The target is D,D-heptose 1,7-bisphosphate phosphatase from Burkholderiaceae: MEHEQRLIILSRDGVINEDRGVIATPDDWVALPDSLKAIARLNRAHFRVVVATNQPGIMQGKLNVFDLNAIHKKMHEEVEAAGGYIEAVFFCPHTPDAGCSCRKPSPTMLQEIADRFEVPLNEVIYVGDTINDMNAAQRAGCQPFLVLTGQGNMTYAKGDVPDAAHVRVNLAAVVKELVGVV

The starting binder is an antibody Fv: VH: EVQLVQSGAEVKKPGESLKISCKGSGYTFTDYIIGWVRQMPGKGLEWMGDIHLFTSGTTYSEKFKVQVTISADKSISTAYLQWSSLKASDTAMYYCAREREEDPEVIVLVFAYWGQGTLVTVSS VL: DIVMTQTPLSLSVTPGQPASISCRSSQSLTDSNGNSFLHWYLQKPGQSPQLLIYKASDRFSGVPDRFSGSGSGTDFTLKISRVEAEDVGVYYCSQIRRTLVTFGQGTKVEIK

The predicted pose of the binder on its target:
């Protein structure tokens, strides 16, 4: 309650931008309707906005870190053009079978972000579109929000979503609930 | 019509506490940011900080961060600026201001509606 | 923090003549789409500030068209095409980016 700035963590694909399978170039990255203004509204409400994303295409050789940086440069520029900003982007480059500690549904990225930003995990909001996102949030003790964009309709339909998850049609709807209408 | 009505002038001594108010009307109070601006006698405008009324989230100018507290009571559509221990250097006019309505293309914070000001005088 | 510098600090104008006020920022206030987060206010004697221009060039509701704003990047200008007696006061530029707000030091405009 007395925190001057709250923390919200967003998954990238299916939350901020269209889920197009492998996003390998900036041209493949396309913002979802109203997602950029939603980020700006979070910032205006004094939220710190951070991205956490699984990027197995890197380990698969479908893109490299230089390609990922070019994609994120576009993302940052478009968010800034809407009046917002993303403070940091965390990613895991591994495939599911790599045995790493960072890939969602592991809570590790969410724990590292909360520690770095010095916010208790139970005060952190996490927005995702997959069961991996919801499980990562549950395991970390974050407040989970499922959006129905990207894989979200499929994720919801399978019925494995934690009871604590708040389900909304898209990022803009999540943000409207969190920060109201302007 | 949007109105911001501030509490009346104050005469205080160093070391005393003070809480001044800004009551908003003519709009949905929790939809907007209210900021506080100081103007020392004969000087320019200084932004002190602001509050997002829906979330109660605050941001402060680094200069004022430990000197004042910004808060609100949503049930009475009122924002507050508060000192725990006044100094003579706090003598100034204090304005509250509400942001302009949202721009359809880009989120821009701009203070469009201003209260009448509260004169605070702190002297021995 | 972004520093805002206004020139001149004081201006005496013959009624009906133009006036021009400059505002310079220590960092660019213009984004990649050309939006400028620079605003102008007028504080008339004994009154609260009032918004004149936002986003560098957009007039706020009710502001006469003799007021115009221009500029981009770090350099911005407020122009009054024909100064009237009611235009007396102190003019401030202001920036608001990433939730931090800075005002210029002000330009006092007087009628001579």
């Amino acid at each position: 309650m007395e925190h001057e700035q709250r923390l919200i963590i967003l998954s990238r694909d299916g939350v901020i931008n269209e889920d197009r399978g492998v996003i390998a170039t900036p041209d493949d990255w396309v913002a979802l309707p109203d997602s950029l203004k939603a980020i700006a509204r979070l910032n205006r409400a004094h939220f710190r906005v951070v991205v956490a994303t699984n990027q197995p295409g890197i380990m698969q050789g479908k893109l490299n870190v230089f390609d990922l940086n070019a994609i994120h440069k576009k993302m940052h520029e478009e968010v800034e053009a809407a009046g917002g900003y993303i403070e940091a982007v965390f990613f895991c480059p591994h495939t599911p079978d790599a045995g790493c500690s960072c890939r969602k549904p592991s809570p590790t990225m969410l724990q590292e972000i909360a520690d770095r930003f010095e916010v208790p995990l139970n005060e952190v909001i996490y927005v995702g579109d997959t069961i991996n996102d919801m499980n990562a949030a549950q395991r970390a003790g974050c407040q989970p929000f499922l959006v129905l964009t990207g894989q979200g309709n499929m994720t919801y339909a399978k019925g494995d979503v934690p009871d604590a998850a708040h389900v909304r049609v898209n990022l803009a709807a999540v943000v409207k609930e969190l920060v109201g209408v302007v | 019509e949007v109105q911001l009505v501030q509490s009346g002038a104050e005469v205080k001594k160093p070391g005393e506490s003070l809480k001044i108010s800004c009551k908003g009307s003519g709009y949905t109070f929790t939809d907007y940011i209210i900021g506080w601006v100081r103007q020392m006698p004969g000087k320019g405008l200084e932004w002190m900080g602001d509050i997002h009324l829906f979330t109660s989230g605050t941001t402060y100018s680094e200069k004022f961060k430990v000197q004042v507290t910004i808060s609100a009571d949503k049930s009475i559509s009122t924002a507050y600026l508060q000192w725990s221990s006044l100094k003579a250097s706090d003598t100034a006019m204090y304005y509250c201001a509400r942001e302009r309505e949202e721009d359809p293309e880009v989120i821009v914070l701009v203070f469009a509606y201003w209260g009448q000001g509260t004169l605070v005088t702190v002297s021995s | 923090d972004i520093v805002m510098t206004q020139t001149p600090l004081s201006l005496s104008v013959t009624p009906g003549q133009p006036a021009s006020i400059s505002c310079r920022s220590s960092q660019s206030l213009t984004d990649s789409n050309g939006n400028s987060f620079l605003h102008w206010y007028l504080q008339k004697p004994g009154q609260s500030p009032q918004l004149l221009i936002y986003k560098a060039s957009d007039r706020f509701s009710g502001v006469p068209d003799r007021f115009s704003g221009s500029g981009s990047g770090t350099d911005f200008t407020l122009k009054i095409s024909r100064v009237e007696a009611e235009d007396v006061g102190v003019y401030y530029c202001s920036q608001i980016r990433r939730t931090l707000v800075t005002f210029g030091q002000g330009t006092k405009v007087e009628i001579k």

The site centres on the target helix carrying K37, R41, R44 and A45, with H46 just beyond it. Around these lie the N-terminal residues, the stretch from E80 to Y85, and the C-terminal end from L178 to V182. Binder residues are prefixed H: or L: for the heavy or light chain, each numbered sequentially, and target residues have no prefix. All structures and binding effects here are computed, and only experiments could confirm them.

What happens in the first round, when H:I33L and H:V106W replace an isoleucine resting on R44 and a valine resting on A82?

The pair is predicted to diminish binding, so the starting sequence remains the working design. The variant cannot be placed reliably on the target. Tryptophan may be too bulky here, but this round cannot separate the two mutations.

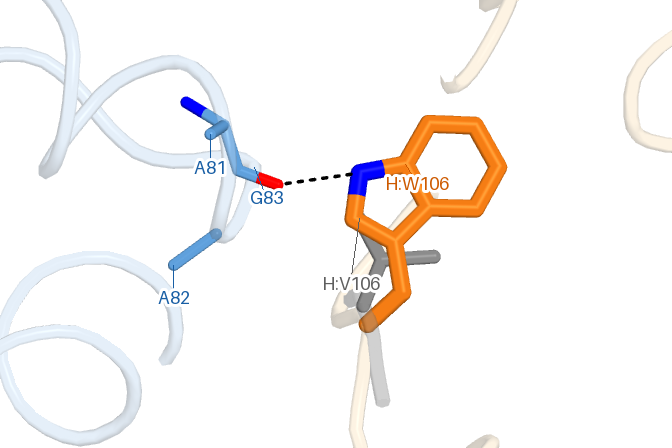
H:V106W is shown near A81, A82 and G83, with the old side chain gray, the new one orange and target residues blue. Throughout, dashed lines are the polar contacts of just the one model drawn; the text counts only contacts that most of the models share.

How does H:V106M fare, changing only that valine against A82?

It comes out ahead in the prediction and is kept. Methionine also lies against A82, and its longer, flexible chain probably fits that small nonpolar patch more closely.

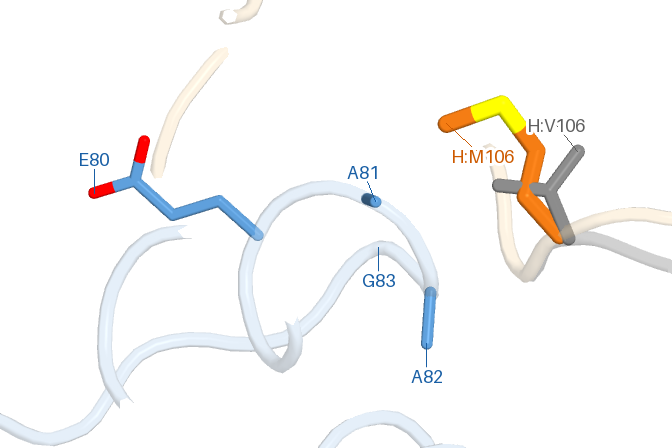
H:V106M is shown with target residues E80 to G83.

H:G57 only grazes H46. What does H:G57L do?

The mutation is predicted to boost binding and joins the working design. Leucine settles against H3, R6, H46 and F47, while H:K65 gains a salt bridge to E4. The side chain seems to fill space that glycine leaves empty.

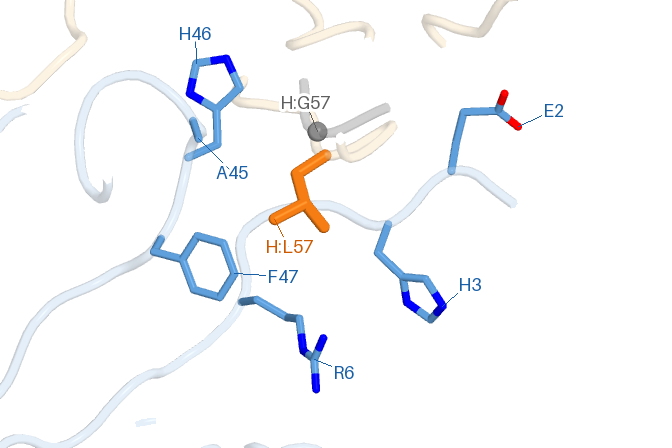
H:G57L appears among H3, R6, H46 and F47.

What if H:L57D puts aspartate where leucine meets those four residues?

The variant comes out far behind in the prediction, and leucine stays. No dependable bound arrangement emerges. A likely cost is stripping water from a short, charged side chain in a partly enclosed spot.

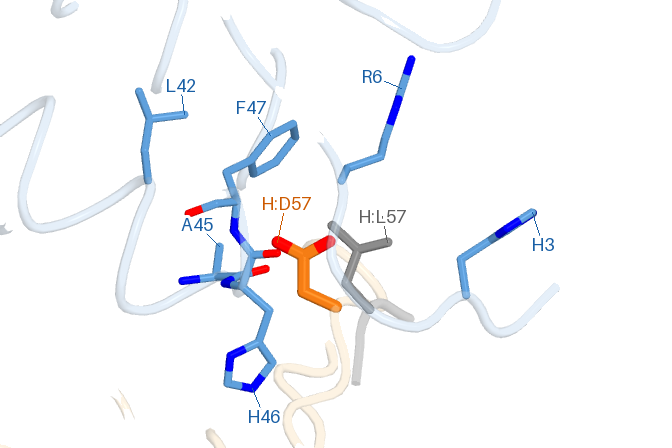
H:L57D is overlaid on the earlier design's pose, near H3, R6, H46 and F47.

H:I33 rests on R44, while H:I107 lies against A40, R41 and R44 and shares a backbone hydrogen bond with A82. What comes of H:I33E with H:I107W?

The combination is predicted to diminish binding greatly and is discarded. With no trustworthy model of the complex, the cause is uncertain. Tryptophan could crowd the helix, and glutamate could be repelled by H:E99, which already pairs with R44.

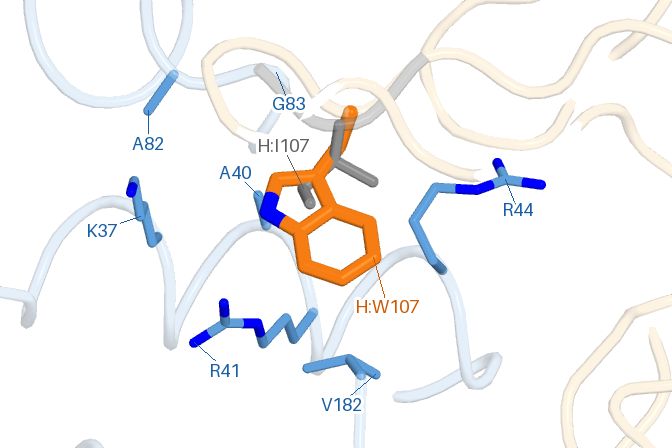
H:I107W is shown with A40, R41, R44 and A82.

What of a positive charge, H:L57R, in place of the leucine against H3, R6, H46 and F47?

Arginine is predicted to diminish binding sharply and is dropped. The binder's placement is again uncertain. Arginine's length or repulsion from R6 may contribute, but losses with both charges suggest that this spot prefers a neutral residue.

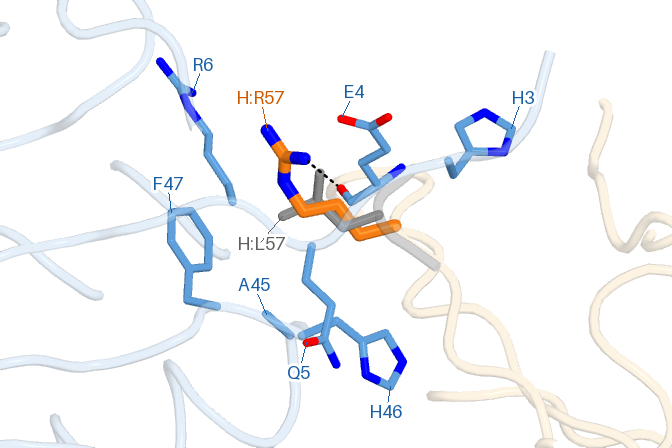
H:L57R is drawn with H3, E4, R6, H46 and F47.

L:D31 sits at the edge of contact with E80 and A81, as L:T99 does with Q5, N43 and H46. What follows from L:D31T with L:T99N?

Together they come out ahead in the prediction, and both are carried forward. L:T31 rests on E80 and A81, L:N99 hydrogen-bonds to the N43 backbone, and L:F37 now meets G83. Removing a negative charge beside E80 plausibly helps, although neither mutation can be credited separately.

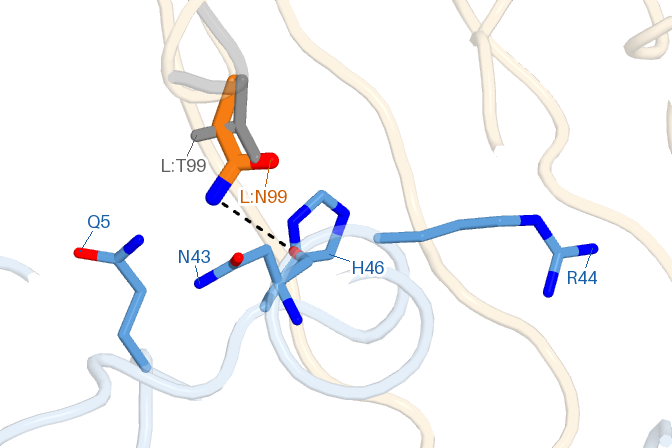
L:T99N is shown beside Q5, N43, R44 and H46.

What does H:I33L do by itself, replacing the isoleucine on R44?

Predicted binding is essentially unchanged, and the working design keeps isoleucine. Leucine only brushes R44 and H46, while H:Y32 picks up contact with V182. This tolerance points toward tryptophan as the trouble in the first round, though the surrounding design has since changed.

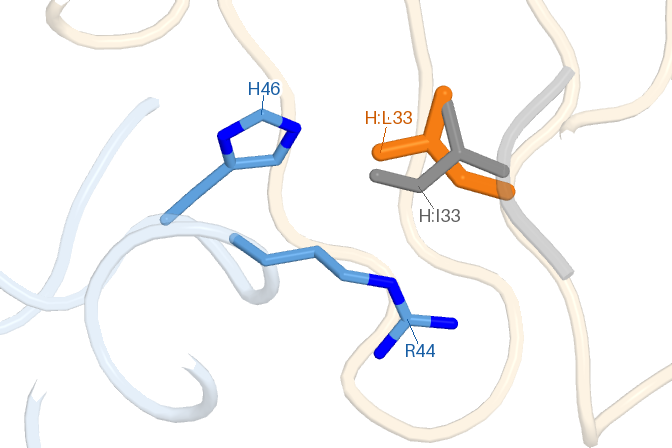
H:I33L appears next to R44 and H46.

L:N99 hydrogen-bonds to the backbone of N43. How does L:N99L compare?

The two finish about level in the prediction, so asparagine stays. Leucine's side chain cannot make the hydrogen bond, but it lies against N43 and R44. That packing may make up for the lost polar contact.

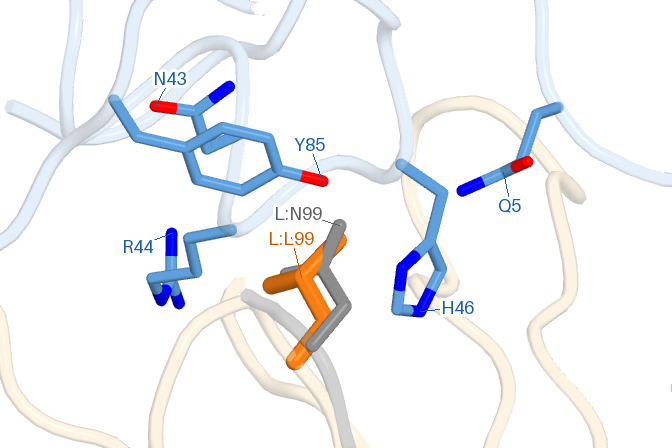
L:N99L is drawn with N43, R44, H46 and Y85.

What is the effect of H:H52N, at a histidine that sits against A45 and V179?

This mutation comes out behind in the prediction and is set aside. Asparagine keeps the contact with A45 but loses V179. The histidine ring probably spans these two nonpolar residues better than a small amide can.

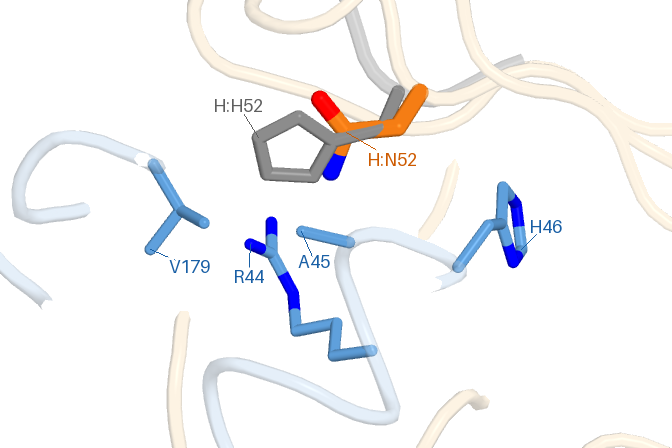
H:H52N is shown near R44, A45, H46 and V179.

H:S56 makes only a glancing contact with H3. What happens with H:S56G?

The prediction hardly moves, and serine is retained. Glycine has the same marginal contact with H3, suggesting that the serine side chain adds little to the interface.

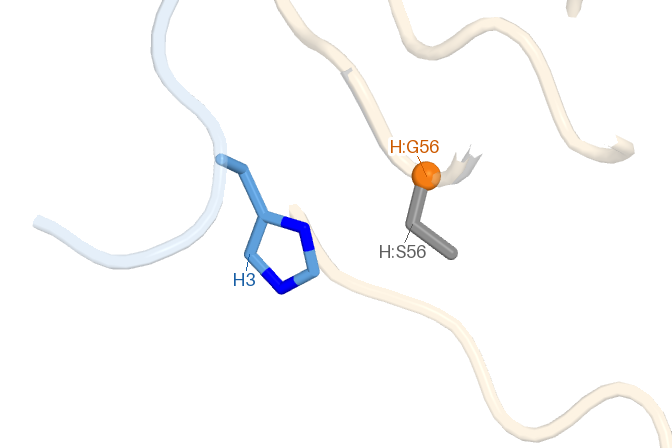
H:S56G appears beside H3.

L:F37 rests on G83, and L:R97 forms a salt bridge with E80. How do L:F37Q and L:R97K fare together?

Predicted binding stays about the same, and neither is adopted. Glutamine only skims G83, lysine finds no lasting partner on the target, and H:L57 loses its contact with H3. The contacts do not explain why these losses cost so little.

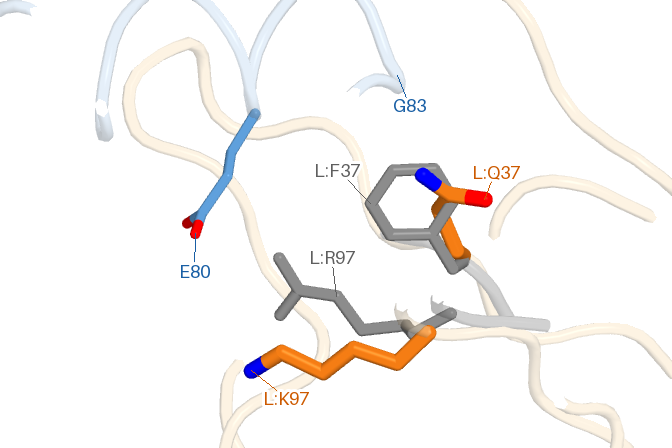
L:F37Q and L:R97K are shown with E80 and G83.

Where does H:L57Q land, putting glutamine in place of the leucine against H3, R6, H46 and F47?

It roughly ties with the working design in the prediction, and leucine remains. Glutamine lies against R6 and H46 and hydrogen-bonds to the backbones of R6 and A45. Meanwhile, H:T58 loses its hydrogen bonds to H3, and H:T59 loses its bond to H46. The gains and losses seem to balance, so the position apparently accepts a polar side chain of suitable size if it is uncharged.

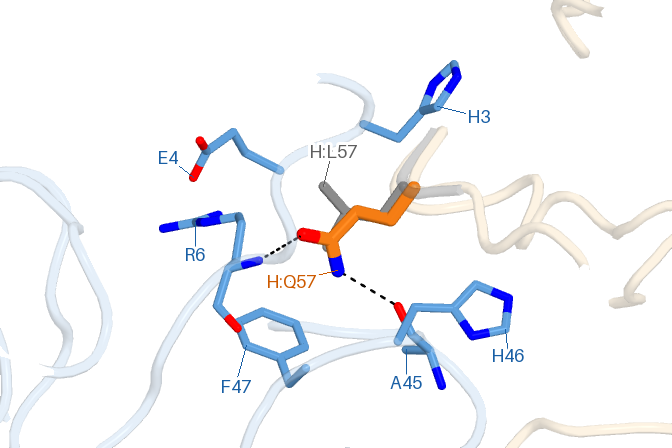
H:L57Q is drawn among H3, R6, A45, H46 and F47.

H:D50 hydrogen-bonds to H46, and H:F54 covers L178, V179 and G180. What results from H:D50S with H:F54M?

The two are predicted to diminish binding, leaving the working design as it is. Serine scarcely reaches H46, and methionine touches only V179. L:N99 gains a hydrogen bond to H46, while L:T31 loses contact with E80. The missing aspartate bond, the smaller footprint on the target's C-terminal end, or both could be responsible.

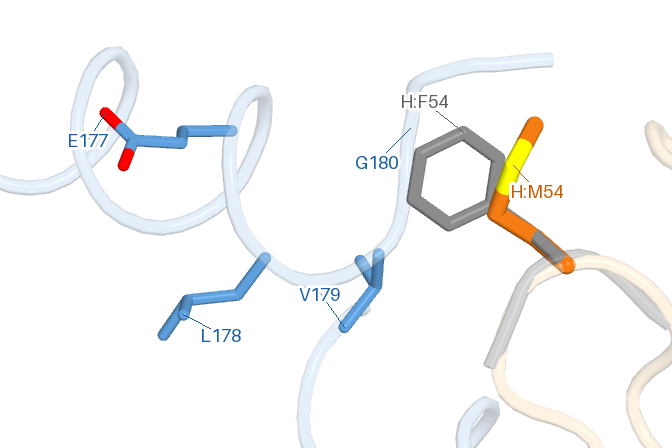
H:F54M is shown with target residues E177 to G180.

What if H:I33L, at the isoleucine on R44, is paired with L:I96S, at a residue with no consistent target contact?

This pairing is predicted to boost binding, and both mutations enter the working design. H:L33 only brushes R44 and H46, and L:S96 has no lasting contact either. H:E99 now packs against R44, while H:D31 loses its backbone hydrogen bond to that residue. Since H:I33L alone makes no clear difference in the same background, the gain probably comes from L:I96S or from the combination. The contacts offer no direct explanation, though an effect on how the loops sit is possible.

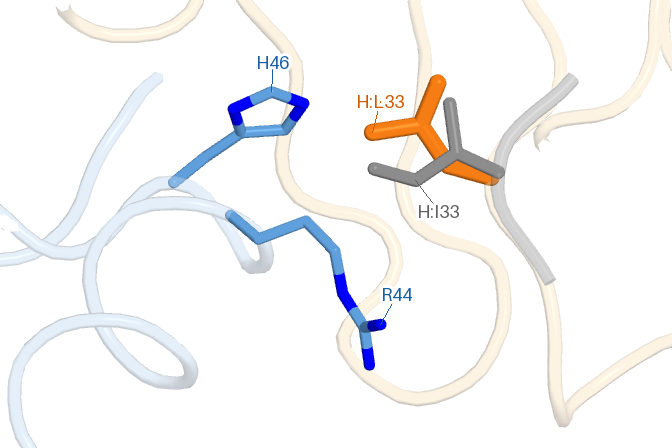
H:I33L is drawn with R44 and H46.

H:H52 lies against A45 and V179, and H:F54 against L178, V179 and G180. How does H:H52D with H:F54Y turn out?

The variant comes out behind in the prediction and is not kept. The binder shifts on the target, with aspartate forming a salt bridge to R44 and tyrosine touching V179 and G180 but not L178. New contacts link H:L33 to R44, H:L57 to A45 and the H:D103 backbone to K37. However, H:D50 and H:T55 lose their hydrogen bonds to H46 and the A45 backbone, respectively, and H:L57 leaves R6. The new salt bridge seems not to repay the disruption, though neither mutation can be blamed alone.

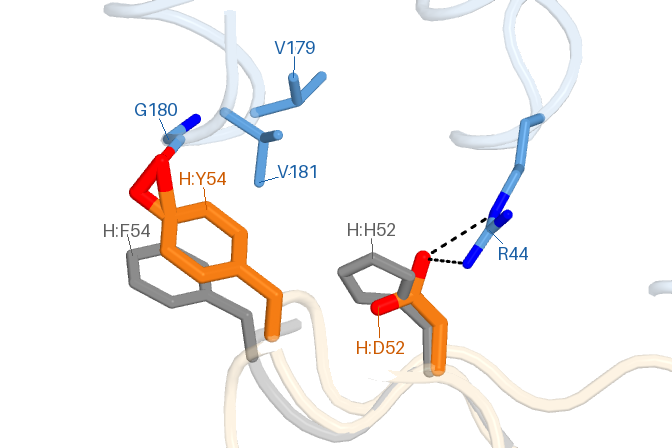
H:H52D and H:F54Y are shown near R44, V179, G180 and V181, with the earlier binder overlaid on the new pose.

The best design overall carries H:I33L, H:G57L, H:V106M, L:D31T, L:I96S and L:T99N. It comes out far ahead of the start in the prediction, and its interface is modelled with confidence. Its sequence is: VH: EVQLVQSGAEVKKPGESLKISCKGSGYTFTDYLIGWVRQMPGKGLEWMGDIHLFTSLTTYSEKFKVQVTISADKSISTAYLQWSSLKASDTAMYYCAREREEDPEMIVLVFAYWGQGTLVTVSS VL: DIVMTQTPLSLSVTPGQPASISCRSSQSLTTSNGNSFLHWYLQKPGQSPQLLIYKASDRFSGVPDRFSGSGSGTDFTLKISRVEAEDVGVYYCSQSRRNLVTFGQGTKVEIK

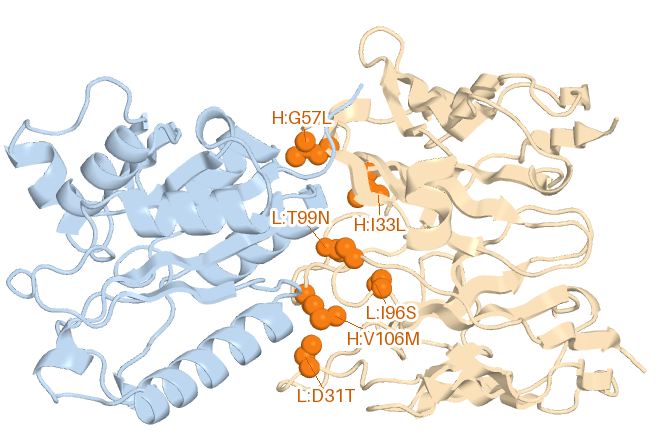
The final complex is shown with the target pale blue, the binder pale orange and the side chains that differ from the start as orange spheres.

Against this target, the predictions favor a binder that meets the central helix with both charge and packing. Acidic H:E99 and H:E102 pair with R44 and R41, nonpolar H:I107 lies along A40, R41 and R44, and H:D50 and H:T59 hydrogen-bond to H46. The clearest preferences are for a medium-sized, uncharged side chain such as H:L57 or H:Q57 beside R6 and H46, flexible H:M106 on A82, and the ring of H:H52 across A45 and V179. Evidence from paired mutations also supports keeping H:F54 on the C-terminal end, neutral L:T31 beside E80, and L:S96 together with H:L33. Near N43, L:N99 and L:L99 do about equally well.

The predictions argue against glycine or either charge in place of H:L57, and against small polar replacements for H:H52. With less certainty, because those mutations come in pairs, they also disfavor tryptophan in place of H:M106 or H:I107, glutamate in place of H:L33, and giving up the hydrogen bond from H:D50.